Client: The target is the bacterial dynein regulation protein LC7: MNLVLEEDKLSQLGGLLTKLIKEGGASYTLLTDMAGNLICKNGEGAVDATSLAVLAAANFAATKEIARLIGEEEFSLLFHRGQKENIHFTRISPEILLIVLFKPYVSLGLLRLKVESIKKEIQRLLEE

The starting binder is: SRIEEYQKEAKDFADYMIEQGDADNGIRMLREFREDIPEEYAGDEELIAKLLALVDELIARLQAQ

This is the structural model for those sequences.
């Protein structure tokens, strides 16, 4: 029973990441814990996913400390614009970080709305 | 069309947030989107006008929750 639920949850997590690609305009998606351990990934053309998970978690932690130094608990938007790819960071929970890569022609505003919907589904799935 | 796709995405978001009972966060996210629309779609006045009108309608719907 527990083993089947874990497989089913991992499959459902993968499906949610696929929605970000097929419906949200993401080119690559990745879930990691805050220590940088890769949980799952979807998409094409990705660089080293293991290295990305580690670096994204470190980046999130560093920007959270910057926020605390200036009196914030955390920043409400963490996003880097690139010439070829943009990257968006979303905290799913205290332990889980979602990373989304997308092309510059994809609307950041609409991507954020879709990401929020997927975040809620991920949270619900993980709380079960 | 591009306009219809964008409208559908915003509508789907609002519907989802109502279903989840999270209207407050939905309003916050839609207000942030609203602030960015004029600059993000600069040069396409029809898209801007239609998105702003829809977002205002969706915020009102969420506020009625």
């Amino acid at each position: 029973m527990n083993l089947v639920l874990e497989e089913d949850k991992l499959s459902q997590l993968g499906g949610l990441l696929t929605k970000l690609i097929k419906e949200g305009g993401a080119s690559y998606t990745l879930l990691t814990d805050m220590a940088g351990n890769l949980i799952c990934k979807n998409g094409e053309g990705a660089v080293d996913a293991t290295s990305l998970a580690v670096l994204a978690a470190a980046n999130f932690a560093a920007t959270k400390e910057i926020a605390r130094l200036i009196g914030e608990e955390e920043f409400s938007l963490l996003f880097h614009r690139g010439q070829k790819e943009n990257i968006h960071f979303t905290r799913i929970s205290p332990e889980i970080l979602l990373i989304v890569l997308f092309k510059p022609y994809v609307s950041l505003g609409l991507l954020r709305l879709k990401v929020e919907s997927i975040k809620k589904e991920i949270q619900r799935l993980l709380e079960e | 069309s591009r306009i219809e796709e964008y409208q559908k995405e915003a509508k789907d978001f609002a519907d989802y947030m109502i279903e989840q009972g999270d209207a407050d966060n939905g309003i916050r996210m839609l207000r942030e989107f609203r602030e960015d629309i004029p600059e993000e779609y600069a040069g396409d006045e029809e898209l801007i006008a239609k998105l702003l009108a829809l977002v205002d309608e969706l915020i009102a719907r969420l506020q009625a929750q």

Consultant: All structures and binding effects discussed here are computed predictions, not laboratory measurements.

Client: What does A49→T do to the starting binder?

Consultant: It is predicted to improve binding. Neither alanine nor threonine at this spot in the binder's third helix keeps a contact with the target, so the interface doesn't explain the gain. This design becomes the template, the best so far and the base for further edits.

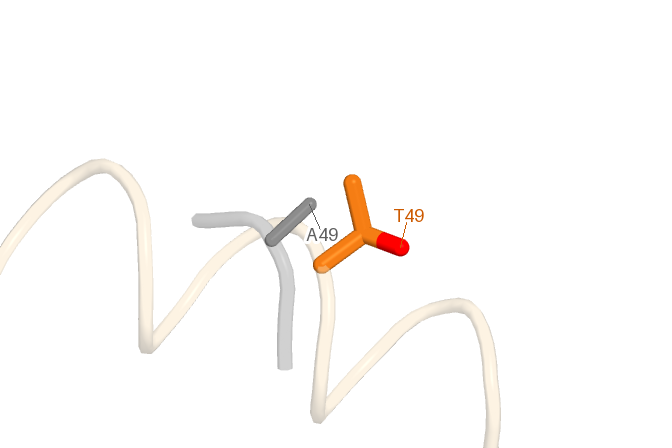
A49→T, with the old side chain gray and the new one orange; target residues, blue in other close-ups, are too distant to appear. In every panel, a dashed line is a polar contact in that particular model; the text goes by what most predictions agree on, which may be fewer bonds.

Client: And E32→D, in the second helix?

Consultant: That is expected to reduce affinity sharply. The binder's E32 forms a salt bridge with target R112, and the shorter aspartate may not reach it. That is only an inference, since this design has no reliable bound structure. E32 stays.

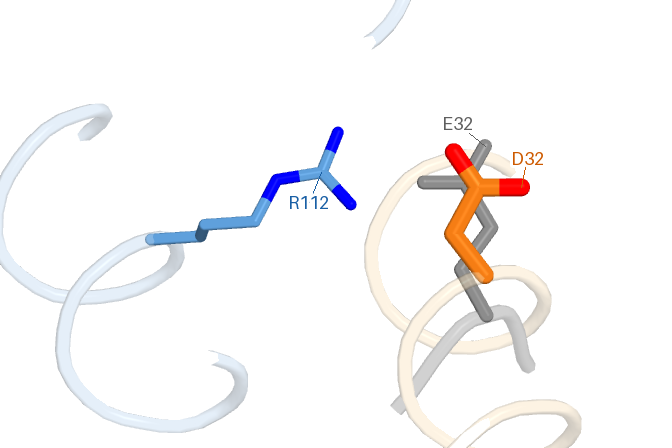
E32→D beside target R112.

Client: What about F13→H together with Y41→W?

Consultant: The pair is predicted to impair binding severely. In the template, F13 of the first helix lies against target L113 and E116, while Y41 of the second hydrogen-bonds to target S107. Histidine may be too polar or tryptophan too bulky, but the binder's placement becomes uncertain and neither edit can be singled out.

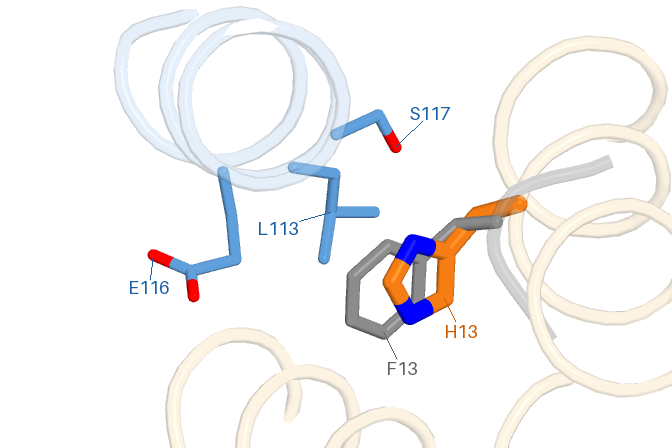
F13→H with target L113, E116 and S117.

Client: How do L30→I and E40→F fare, both in the second helix?

Consultant: This design is predicted to bind far more weakly. The binder's L30 only grazes target L113, but its E40 hydrogen-bonds to target S107 and the L108 backbone. A phenylalanine side chain cannot make those bonds, a plausible cause, though the edits come together and the new contacts are unresolved.

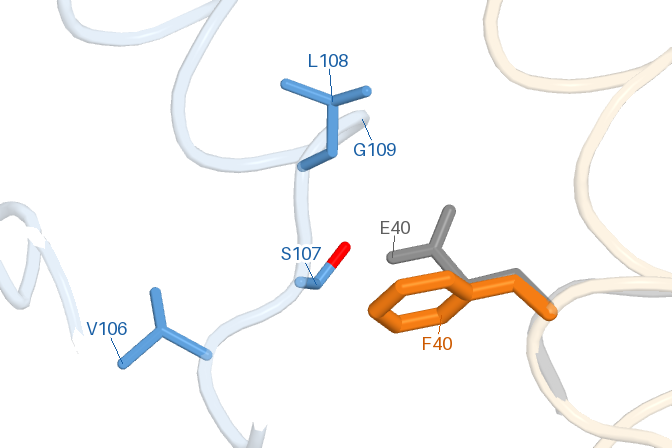
E40→F laid onto the earlier design's pose, near target V106, S107, L108 and G109.

Client: And E9→D with F13→P, in the first helix?

Consultant: Together they are predicted to diminish binding greatly. The binder's E9 only brushes target E23, L110 and K114, whereas its F13 covers target L113 and E116. Proline removes that ring and tends to disrupt helices, making it the likelier culprit, but it isn't tried alone and no dependable complex emerges.

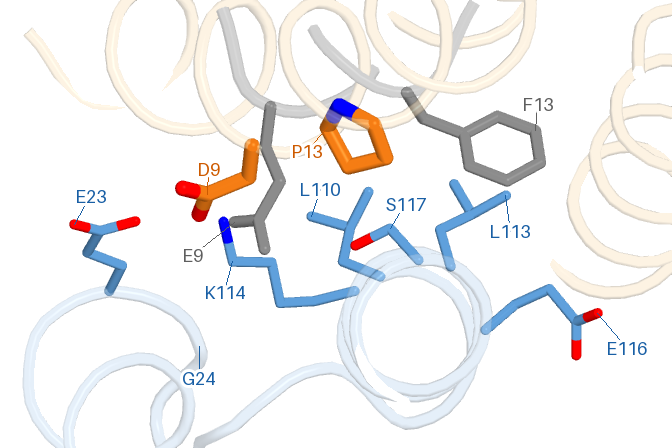
E9→D and F13→P amid target residues including E23, L110, L113 and E116.

Client: What happens with N25→R?

Consultant: It is expected to reduce affinity. In the binder's second helix, N25 hydrogen-bonds to target E116. Arginine makes a salt bridge there instead, but also brings positive charge near target K120, which loses its contact with binder M17. Those costs may outweigh the new bridge, and the template still carries only A49→T.

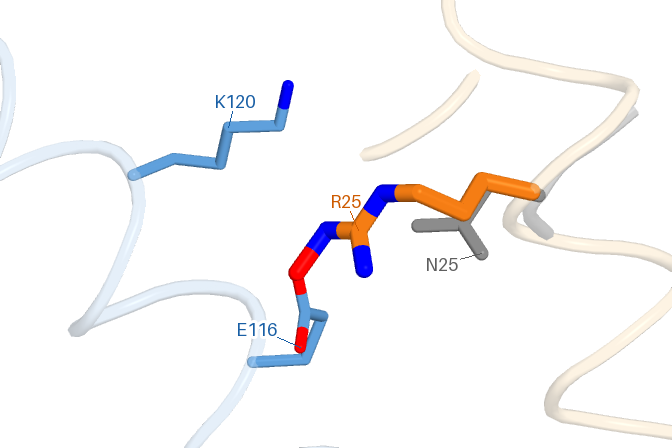
N25→R with target E116 and K120.

Client: What about E9→M?

Consultant: That edit is predicted to boost binding greatly. Where glutamate hardly engages the target, methionine settles from the first helix against target G24 and L110. The gain could come from nonpolar contact, or from removing a negative charge beside the target's acidic E23 and hydrophobic L110. This design is the new template.

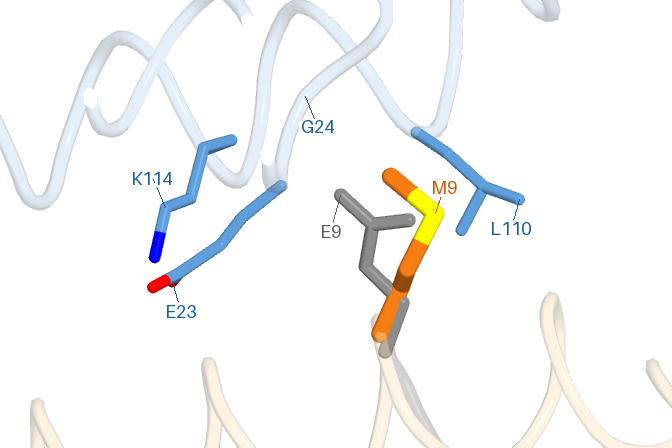
E9→M with target E23, G24, L110 and K114.

Client: And F33→V, in the second helix?

Consultant: Predicted binding is essentially unchanged. Valine keeps the ring's contacts with target G109 and L113 but misses L110. Elsewhere, binder Q20 and L30 gain contacts with target K120 and L113, while binder Y16 loses a hydrogen bond to target S117 and binder Y41 sits less closely on target S107. These shifts may cancel out. F33 stays.

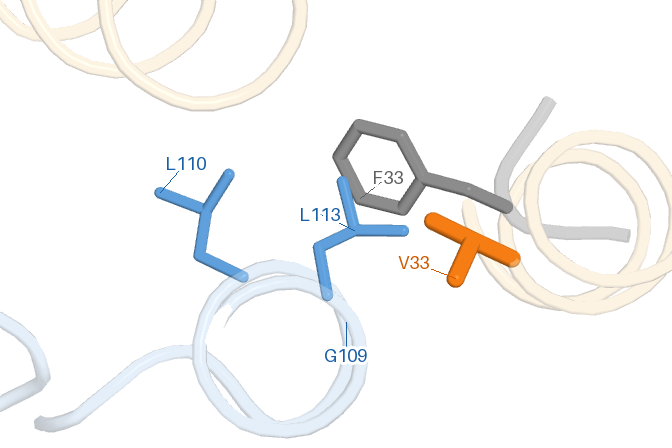
F33→V facing target G109, L110 and L113.

Client: How does Y16→D with Y41→F turn out?

Consultant: The design is predicted to bind more tightly. In the first helix, Y16 spans target S117, K120 and E121 and bonds to the S117 backbone; aspartate contacts just S117, also with a hydrogen bond. Binder F41 still rests on target S107, without tyrosine's hydrogen bond. Binder Q20 now engages the target's S117 backbone and K120, as binder M17 and D22 ease away from that lysine. The credit can't be divided, and both edits enter the template.

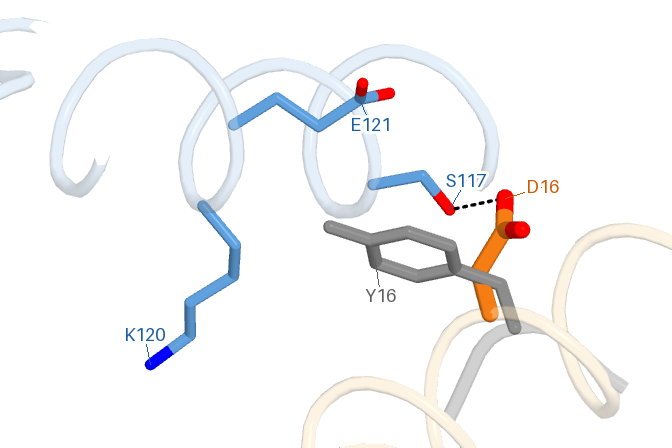
Y16→D with target S117, K120 and E121.

Client: What about F13→S with F33→W?

Consultant: This pair is predicted to impair binding. Serine keeps contact with target L113 but not E116, while tryptophan leaves target L113 and hydrogen-bonds to S107. The binder also gains contacts with target Y105, loses its E40 bond to target G109, and brings its D12 near the like-charged target E23. Poorer cover of L113 may contribute, though neither edit is isolated. Both phenylalanines stay.

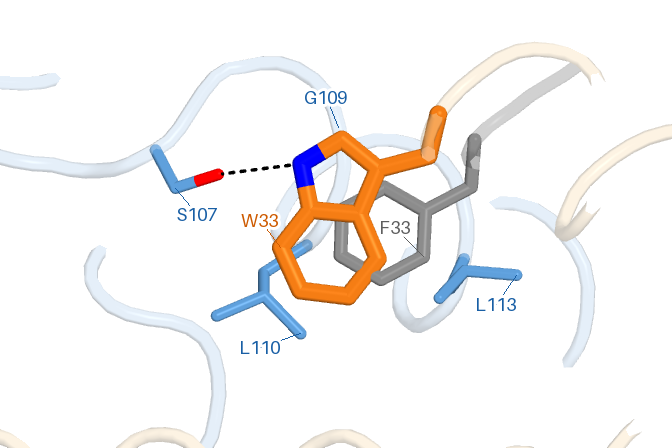
F33→W with target S107, G109, L110 and L113.

Client: And S1→D?

Consultant: No real change in affinity is expected. Neither residue at the binder's N-terminal tip has a lasting contact with the target, so the template stands.

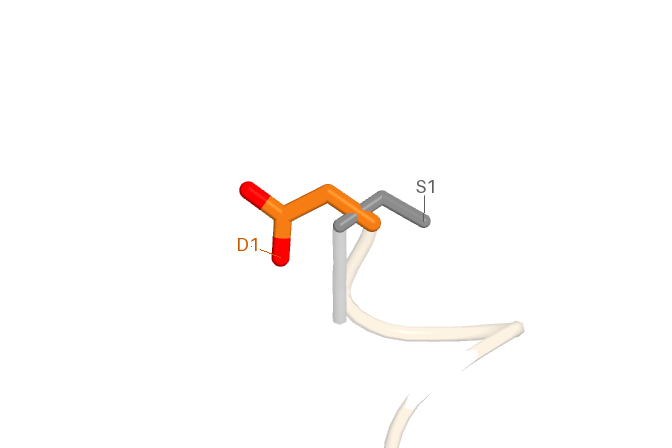
S1→D, with no target residue near enough to draw.

Client: What do Q20→A and D22→S do?

Consultant: They leave predicted binding about level. Alanine in the first helix gives up hydrogen bonds to target S117 and R124 but still touches K120. Serine in the adjoining loop replaces a salt bridge to that lysine with a hydrogen bond, and binder M17 picks up target E116, perhaps compensating. Neither edit is kept.

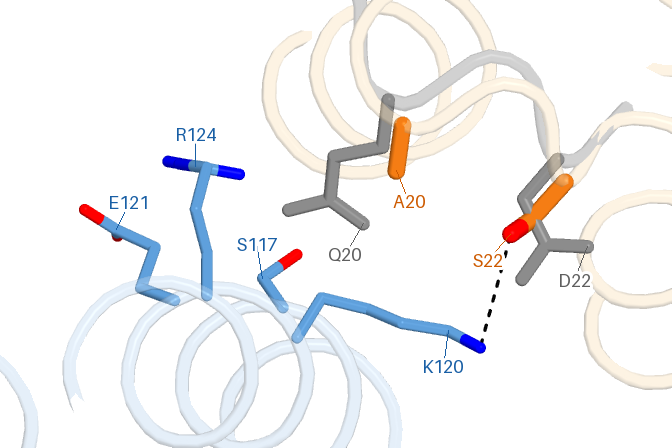
Q20→A and D22→S with target S117, K120, E121 and R124.

Client: How does E32→D fare on the current template?

Consultant: This time affinity is expected to hold steady. Binder E32 now only skims target R112, and aspartate makes no persistent contact. With no salt bridge left to lose, shortening the side chain presumably costs little. An edit's effect can depend on its template. E32 remains.

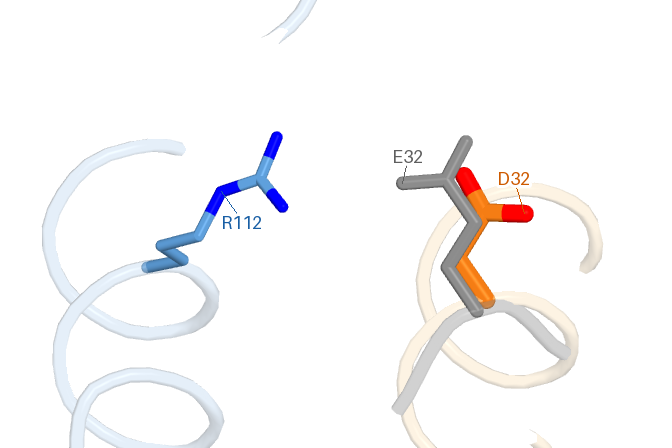
E32→D in this template, with target R112.

Client: And Y6→F with E35→A?

Consultant: The design is predicted to bind about as well as the template. Either ring at position 6, in the first helix, leans on target L110, so the hydroxyl seems dispensable. Position 35, in the second helix, has no regular target partner either way. Neither edit carries forward.

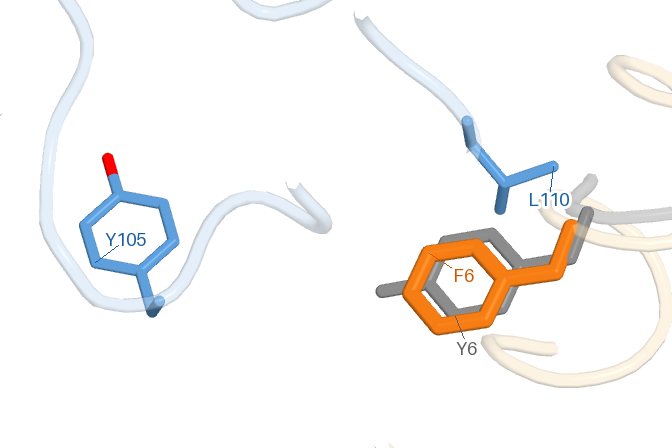
Y6→F near target Y105 and L110.

Client: What about M17→Y, in the first helix?

Consultant: It is predicted to diminish binding sharply. Methionine only just reaches target S117, while tyrosine presses against S117 and K120. Binder Y6 gains contacts with target Y105 and S107, but binder F13 and N25 both lose their hold on target E116. The bulky ring may shift the binder away from more valuable interactions, so M17 stays.

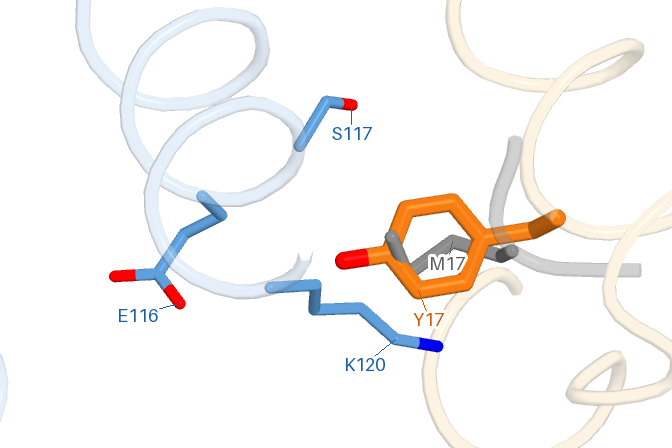
M17→Y with target E116, S117 and K120.

Client: And Y6→A?

Consultant: Expected affinity hardly moves. Alanine retains only a trace of the ring's contact with target L110, perhaps tolerated because binder M9 and F33 also cover that leucine. The template keeps Y6.

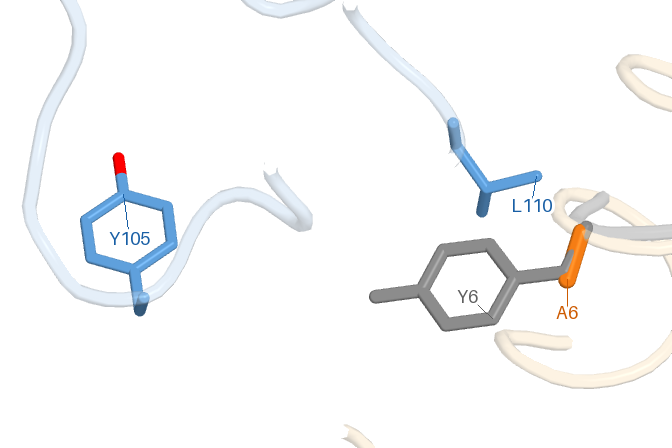
Y6→A near target Y105 and L110.

Client: What does D16→K do?

Consultant: Binding is predicted to stay much the same. Lysine still lies against target S117 and adds a salt bridge to target E121, but the hydrogen bonds to S117 from binder positions 16 and 20 disappear. It looks like an even trade, and D16 stays.

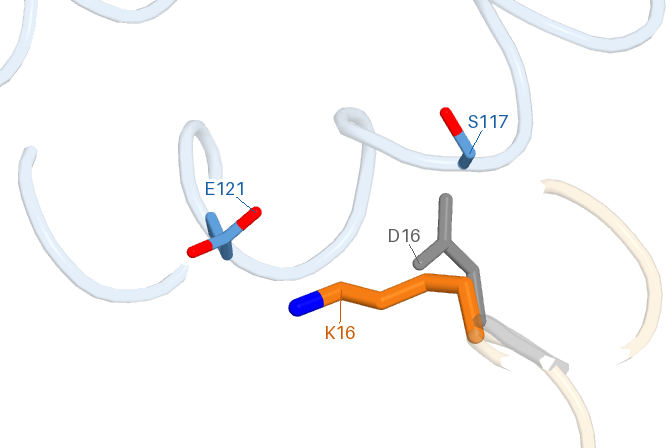
D16→K with target S117 and E121.

Client: And D22→N, in the loop?

Consultant: It makes no appreciable difference to predicted affinity. Asparagine loses the salt bridge to target K120 and forms nothing stable in its place. Like the earlier serine, it suggests that the bridge contributes little. The template is unchanged.

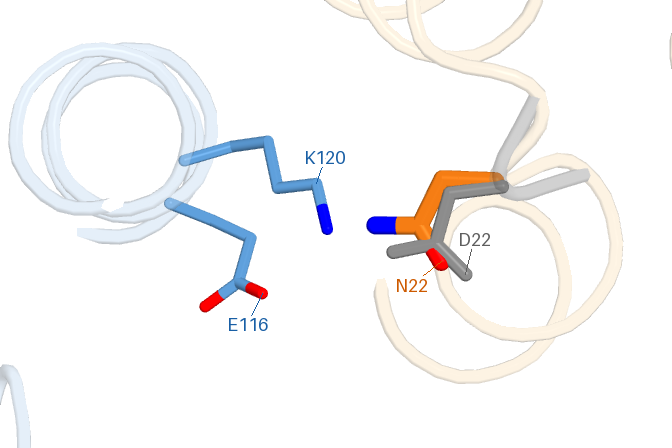
D22→N near target E116 and K120.

Client: What about M9→S?

Consultant: Similar binding is predicted, and M9 stays. Serine loses methionine's contact with target G24 and scarcely reaches L110. This suggests that the large gain from E9→M owes more to removing glutamate than to methionine's fit, although the template has changed in between.

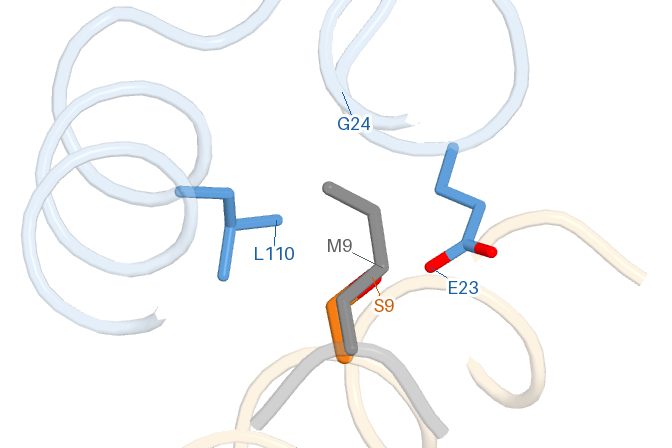
M9→S with target E23, G24 and L110.

Client: Which design comes out best overall?

Consultant: The one carrying E9→M, Y16→D, Y41→F and A49→T, which is predicted to bind far more tightly than the start, with a confidently modelled interface: SRIEEYQKMAKDFADDMIEQGDADNGIRMLREFREDIPEEFAGDEELITKLLALVDELIARLQAQ

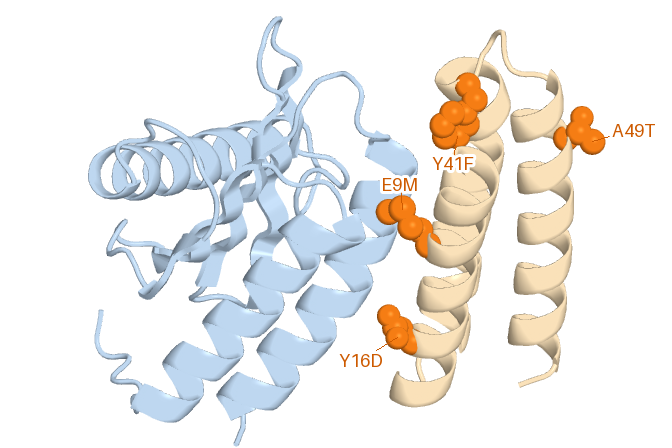
The final complex, with the target pale blue, the binder pale orange and side chains that differ from the start as orange spheres.

Client: So what does this target want from a binder?

Consultant: The predictions favor nonpolar cover for target G109, L110 and L113, supplied chiefly by binder F13, M29 and F33. Valine is tolerated at 33 and M29 is never varied, while every design replacing F13 fares worse, though always with a second edit. Around that patch, they favor hydrogen bonds from binder E40 to target S107 and the nearby backbone, and from binder N25 to target E116.

On the binder, position 9 does best uncharged, 16 accepts aspartate or lysine, and phenylalanine serves at 41. Positions 6, 20 and 22 are forgiving. The predictions argue against a bulky ring at 17, arginine at 25 beside target K120, shortening E32 when it bridges to target R112, and probably proline at 13 or a nonpolar residue at 40.